Mutations in a nanobody designed against an Exiguobacterium DUF1832 domain-containing protein

Target: MDSKGIKISKTTKLRIDDLMGEFVDSFDENSKDVRPFVVKLGLSTGIANSKGLYKEFPPGCESSDWEMGSIISGDDFMIFKHLIINEAGISLSDSEIKKHMRMFIEHGIESLYLIWENHHDSGDLEDFKIKILK

Starting nanobody, numbered sequentially along the chain: QVQLVESGGGLVQPGGRLRLSCAASGFTSNHLFVQWYRQSPGTERELVAAISSVRGSTDYGDSVKGRFTISRDNAKTTVYLEMNSLKPEDTATYYCSAYEDGVQYWGRGTQVTVSS

Predicted starting complex, target first:
């Protein structure tokens, strides 16, 4: 089971691409791991910030524009599936899991992006990394 | 007093070009995440192009990719949409939008009409 078939908004895709530039140096020689890292960080953030399941998309994130593929797979997918079921408090089908996984990514990436924008403009990027790891 | 003002719309023949401007004022940041949308009567609003706040990364709707270019001026208060090889299907009201502190702001729109 993996994240194949989940589509996210172009707004969130572009936010992910911007955030990737911040982390690329941490991956030294192979940037293909950066996108999965950013997506999972966003998903984690979305779950951590939520009070249950999100019912509405963030502003401008309503369209399904970009398929992210098998970015989340294997053990990672199973962990996030369990966390989503826990937030729901009820049984969910695999297709419902993927729908909510999208919502957590959309919201989590928005949250990360807003924090990053503020720290980038101030020149305080190390504080950004400390703040999101907390 | 946040404000977004679009300009540069008009009537143009198929194959023509136009340059739209989105002037931002009253925002705290100069490096806004800006998007261009368009809407024809009876249709849903469609994302046309986007330019990110920090790195200036760009993306485009599939129907305009290769024909439209989004850019930001050196002062970073104005975002442009260069529209080339215009088609009748590009006829719409074009809106710019910007994000600040999780809120999406909209301009009033500018009309683009592509007609022979």
């Amino acid at each position: 089971m993996d994240s194949k078939g989940i589509k996210i908004s172009k707004t969130t895709k572009l936010r992910i691409d911007d955030l990737m530039g911040e982390f690329v140096d941490s991956f030294d020689e192979n940037s293909k791991d950066v996108r999965p890292f950013v997506v999972k960080l966003g998903l984690s953030t979305g779950i951590a910030n939520s009070k249950g399941l999100y019912k509405e998309f963030p502003p401008g994130c309503e369209s399904s524009d970009w398929e992210m593929g098998s970015i989340i797979s294997g053990d990672d997918f199973m962990i996030f599936k369990h966390l989503i079921i826990n937030e729901a408090g009820i049984s969910l089908s695999d297709s419902e899991i993927k729908k909510h996984m999208r919502m957590f990514i959309e919201h989590g990436i928005e949250s990360l992006y807003l924090i990053w924008e503020n720290h980038h403009d101030s020149g305080d990027l190390e504080d950004f990394k400390i703040k999101i790891l907390k | 007093q946040v404000q977004l003002v679009e300009s540069g719309g008009g009537l143009v023949q198929p194959g023509g070009r136009l340059r739209l401007s989105c002037a931002a004022s009253g925002f705290t940041s100069n490096h806004l995440f800006v998007q261009w949308y368009r809407q024809s009567p009876g249709t849903e609003r469609e994302l046309v192009a986007a330019i990110s706040s920090v790195r200036g990364s760009t993306d485009y709707g599939d129907s305009v990719k290769g024909r439209f270019t989004i850019s930001r001026d050196n002062a970073k208060t104005t975002v442009y949409l260069e529209m080339n090889s215009l088609k009748p299907e590009d006829t719409a009201t074009y809106y710019c939008s910007a994000y600040e502190d999780g809120v999406q702001y909209w301009g009033r729109g500018t009309q683009v009409t592509v007609s022979s």

All structures and effects here were computed rather than measured, with each effect judged by comparing predicted interfaces.

1. S52D was predicted to be severely damaging, and the starting design remained the template. Ser52, in CDR2, had rested against target Leu14 and hydrogen-bonded to target Asp18. The mutant could not be placed reliably, plausibly because its new carboxylate would repel Asp18 and be costly to bury beside a leucine.

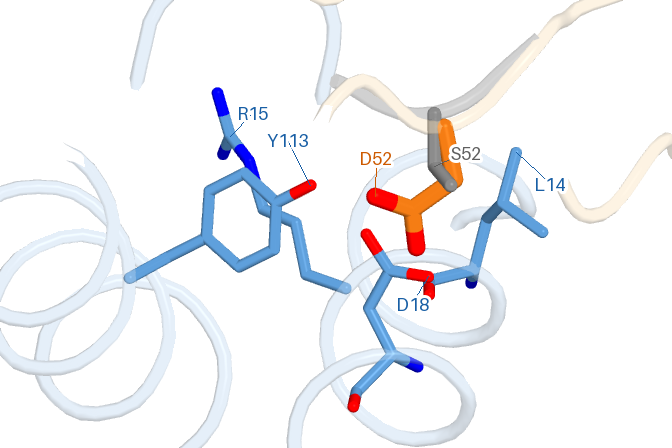
S52D laid onto the template's pose near target Leu14, Arg15, Asp18 and Tyr113, with old side chains gray, new ones orange and target residues blue. The close-ups each come from a single predicted structure, whose polar contacts are dashed; a bond that most other predictions lack is treated as absent in the text.

2. S52N+S53Y was also predicted to be very damaging, leaving the binding mode uncertain. Ser53, next along CDR2, had hydrogen-bonded to target Tyr113 and Glu117. Larger side chains may not fit where the two serines lay, though neither mutation can be blamed individually.

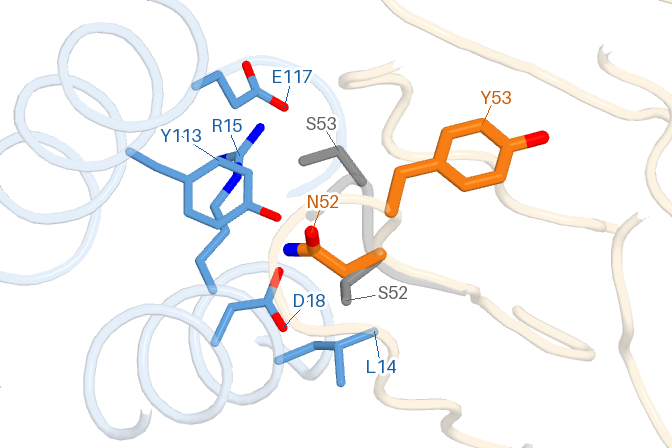
S52N+S53Y overlaid on the template's pose, with target Leu14, Asp18, Tyr113 and Glu117.

3. For S52W+V54N+D59F, all in CDR2, the prediction was heavily damaging, with no dependable complex. Val54 had nestled against target Trp116, Glu117 and His120, while Asp59 formed salt bridges with target Lys10 and Lys13. Bulk at 52, polarity at 54 or lost charge at 59 could each have contributed.

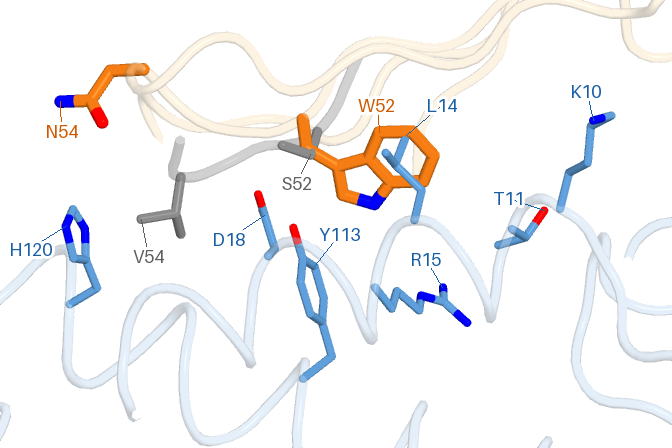
S52W+V54N overlaid on the template's pose, with target Leu14, Asp18, Tyr113 and His120.

4. I51M+S52D+D59Y was predicted to be severely damaging, and its placement was unresolved. Ile51 in CDR2 had only grazed target Leu14, and tyrosine could not reproduce Asp59's salt bridges. However, S52D alone had caused a comparable loss, so this design revealed little about its companions.

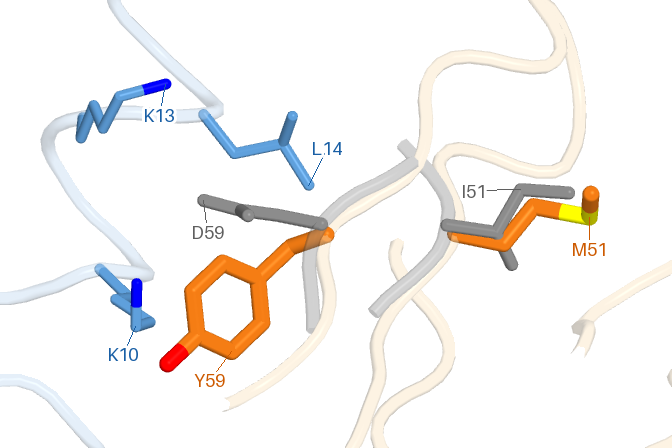
D59Y+I51M overlaid on the template's pose, with target Lys10, Lys13 and Leu14.

5. S52T was predicted to be advantageous and became the template. Threonine kept the hydrogen bond to target Asp18 and the contact with target Leu14; its extra methyl group may have filled space or steadied the loop. Binder Val54 gained packing and a backbone hydrogen bond with target Tyr113, while binder Asp59 traded its salt bridge to target Lys13 for contact with Leu14.

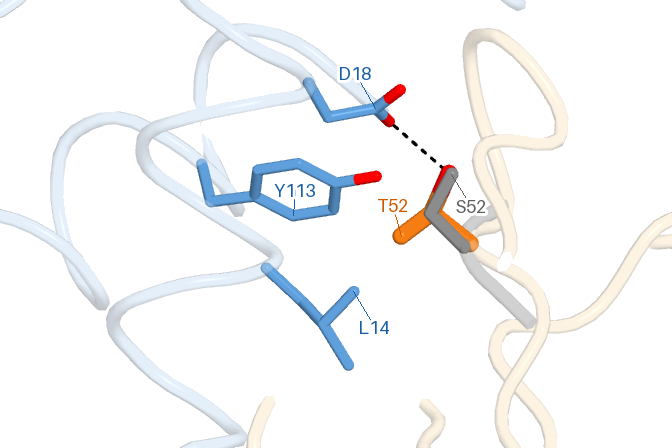
S52T with target Leu14, Asp18 and Tyr113.

6. T52Y+V54A+S57T proved strongly damaging in the prediction, which settled on no clear arrangement. Tyrosine probably crowded the site that suited threonine, and alanine offered less surface to target Trp116 and His120. Ser57, another CDR2 hydrogen-bond partner of target Asp18, changed too, so the causes were inseparable.

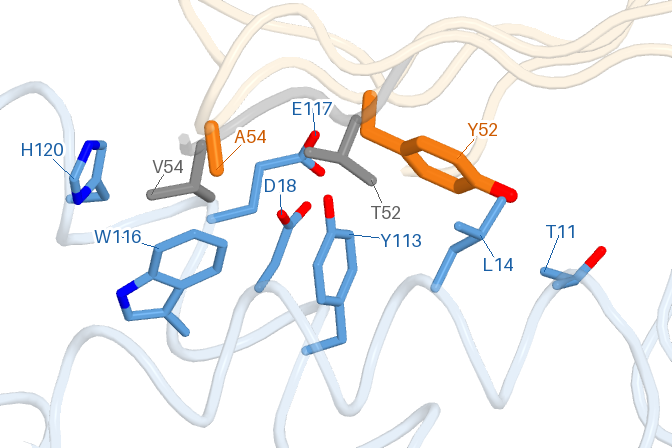
T52Y+V54A with target Leu14, Asp18, Tyr113, Trp116 and His120.

7. S57N+Y99R was predicted to be very damaging. Asn57 still hydrogen-bonded to target Asp18. In CDR3, Tyr99 had made only light contacts in the template; arginine lay against target Pro59 and formed a salt bridge with target Glu110, but also approached target Arg15. That repulsion, along with binder Val54 losing contact with target Tyr113, may have outweighed the gains.

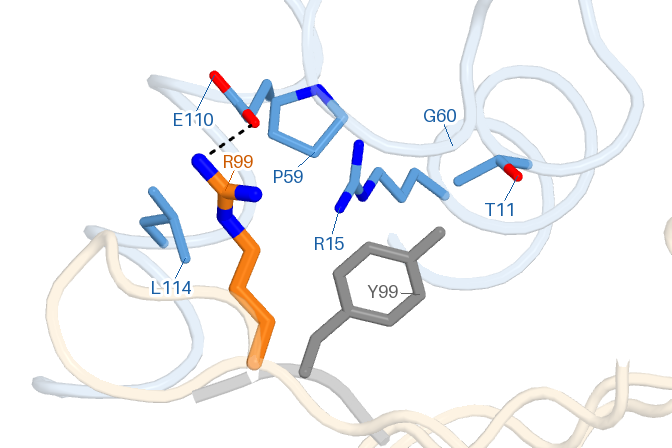
Y99R with target Arg15, Pro59, Gly60 and Glu110.

8. D101Y, in CDR3, was predicted to be damaging. Both aspartate and tyrosine merely brushed target Leu114, so the contacts did not explain the loss.

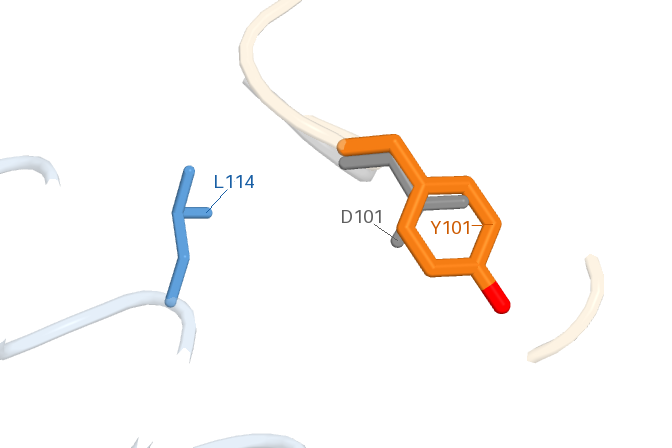
D101Y with target Leu114.

9. With F33Y+D59E, the predicted effect was severely damaging, and no trustworthy complex emerged. Phe33 in CDR1 had lain against target Leu14, Arg15 and Tyr113, where an added hydroxyl might be hard to bury. Glutamate kept Asp59's charge, but its extra length may have disturbed the pairing with target Lys10.

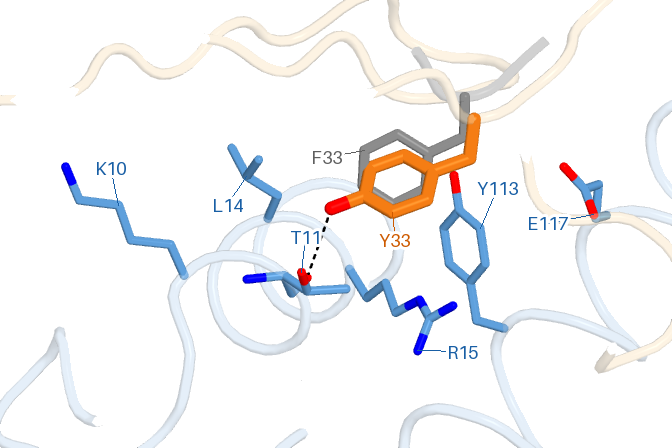
F33Y with target Thr11, Leu14, Arg15 and Tyr113.

10. F33T+S57K was predicted to be highly damaging, with the nanobody's position left in doubt. Threonine would cover much less of target Leu14 and Tyr113 than the phenyl ring had. Lysine could in principle pair with target Asp18, but was much longer than the serine it replaced.

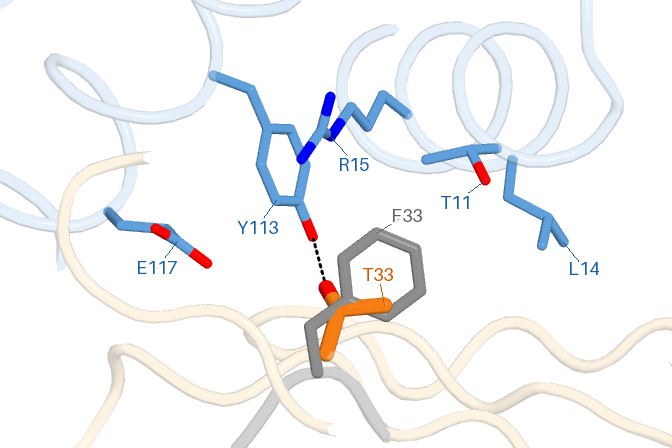
F33T with target Thr11, Leu14, Arg15 and Tyr113.

11. S53D+Y99K+Q104S likewise gave a strongly damaging prediction and no reliable placement. Asp53 would face target Glu117, and Lys99 might meet target Arg15, both pairings of like charges. Serine was perhaps too short to keep the hydrogen bond from CDR3's Gln104 to the backbone of target Gly60.

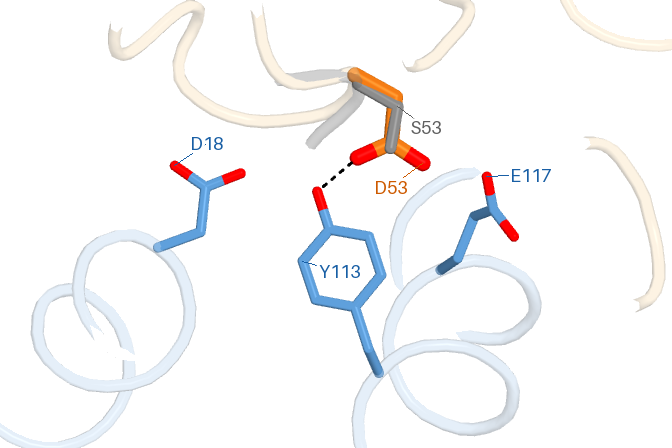
S53D with target Asp18, Tyr113 and Glu117.

12. V54I+D101F was predicted to be damaging. Isoleucine still met target Trp116, Glu117 and His120, but lost valine's packing and backbone hydrogen bond with target Tyr113. Phe101 only skimmed target Leu114, as tyrosine had in design 8, so either mutation could have been responsible.

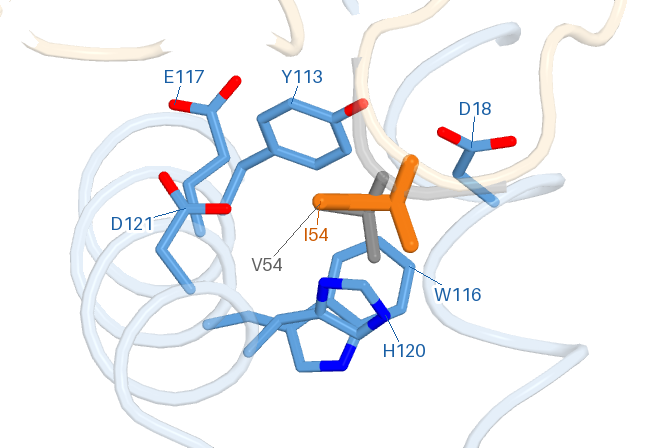
V54I with target Tyr113, Trp116, Glu117 and His120.

13. The prediction for F33M+S53E+T58S was severely damaging, without a well-defined complex. Methionine replaced a flat ring with a flexible chain, and Glu53 would again bring negative charge toward target Glu117. Thr58 in CDR2 had scarcely reached target Leu14, making it a less likely cause.

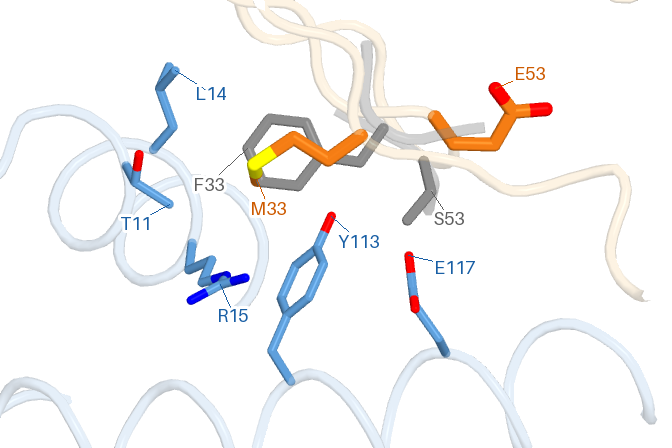
F33M+S53E with target Leu14, Arg15, Tyr113 and Glu117.

14. F33V+G56T+Y99W was predicted to be very damaging, and its binding mode was unclear. Valine probably left a gap beside target Leu14 and Tyr113. Replacing Gly56, near target Asp18, may have strained CDR2, while tryptophan added bulk near the target's Pro59 loop.

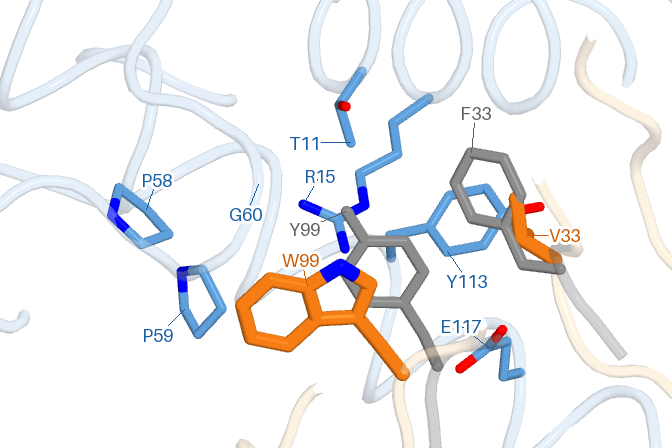
Y99W+F33V overlaid on the template's pose, with target Arg15, Pro59, Gly60 and Tyr113.

15. H31K, in CDR1, was predicted to be tolerated, with essentially no change, and was not carried forward. Histidine had hydrogen-bonded to target Asp121, whereas lysine only approached target His120. That bond therefore appeared dispensable.

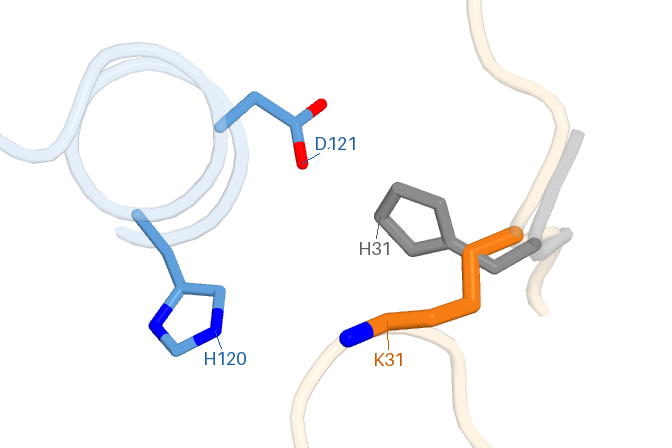
H31K with target His120 and Asp121.

16. S29R+Y99L+D101E was predicted to be advantageous, and this design became the template. In CDR1, Ser29 had hardly reached target Asp121; arginine formed a salt bridge with it and hydrogen-bonded to the backbone of target Glu117. Leu99 settled against target Pro59, a suitable nonpolar partner. Elsewhere, binder Arg55 gained a salt bridge to target Glu22, while binder His31 and the Ser53 backbone lost hydrogen bonds. The gains apparently outweighed Glu101's proximity to the like-charged Glu117, but no mutation was isolated.

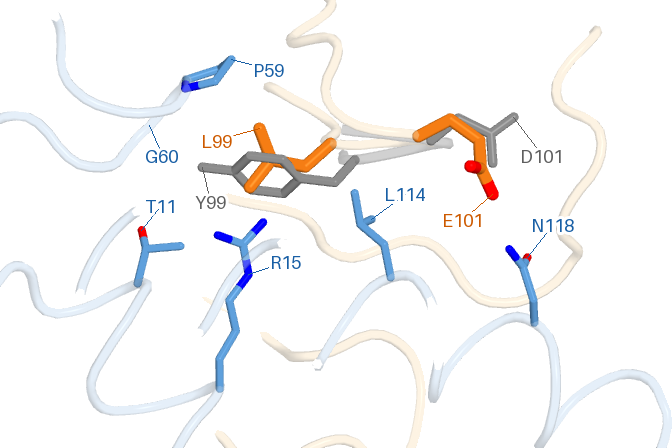
Y99L+D101E with target Arg15, Pro59, Gly60 and Leu114.

17. R55V+E101Y was predicted to be advantageous and was carried forward. In CDR2, valine gave up arginine's hydrogen bonds to target Asp18 and salt bridge to target Glu22, but kept contact with Asp18 and target Trp116. Tyr101 removed the like-charge pairing with target Glu117 and hydrogen-bonded to target Asp121, a bond absent in design 8, suggesting that its value depended on context. Binder Gln35, Arg45 and Leu47 gained contacts with target Gly60, Ser63 and Ser64, respectively, while binder Val54 lost target Tyr113 and binder Asp59 lost target Lys10. Neither mutation could be credited alone.

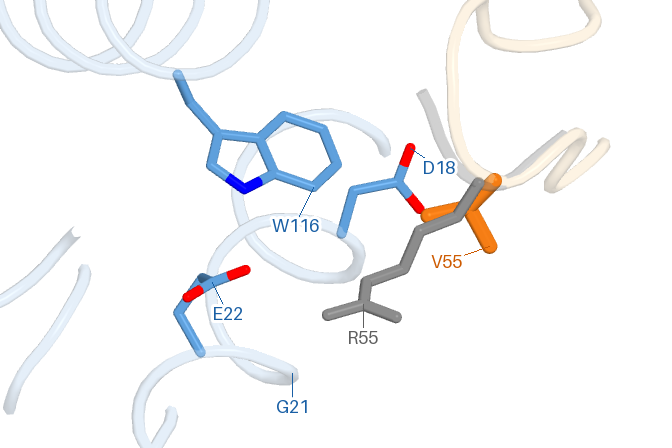
R55V with target Asp18, Gly21, Glu22 and Trp116.

Design 17 was the best overall, with a confidently modelled interface and a large predicted improvement over the start. It carried S29R+S52T+R55V+Y99L+D101Y.

Final nanobody: QVQLVESGGGLVQPGGRLRLSCAASGFTRNHLFVQWYRQSPGTERELVAAITSVVGSTDYGDSVKGRFTISRDNAKTTVYLEMNSLKPEDTATYYCSALEYGVQYWGRGTQVTVSS

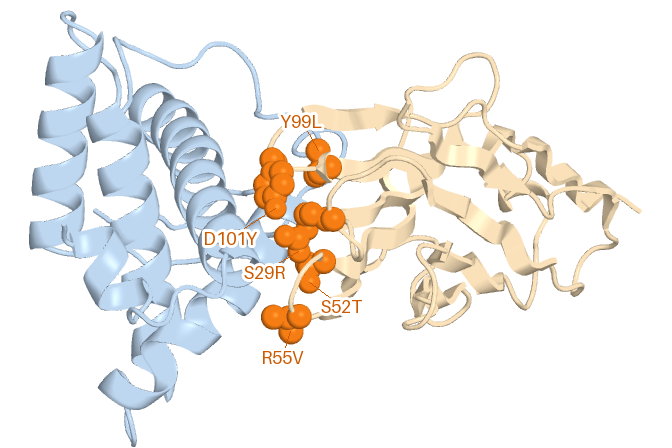
The final complex, with the target pale blue, the binder pale orange and side chains that differ from the start as orange spheres.

The predictions favored a binder that fitted closely against the target's helices. Small hydroxyl residues at binder positions 52, 53 and 57 supplied hydrogen bonds to target Asp18, Tyr113 and Glu117, with Thr52 the only improvement shown in isolation. Phe33 covered target Leu14 and Tyr113, and valines at 54 and 55 met target Trp116. Around this core, the favored combination placed Arg29 and Tyr101 at target Asp121 and Leu99 at target Pro59, with framework residues reaching target Lys10, Ser63 and Ser64.

The predictions argued against aspartate at binder position 52. Less certainly, because these mutations came in groups, they disfavored bulk at 52, bulk or negative charge at 53, positive charge at 99, and any tested replacement of Phe33, Val54, Ser57 or Asp59. A new salt bridge did not guarantee a better design, and losing one did not prevent it.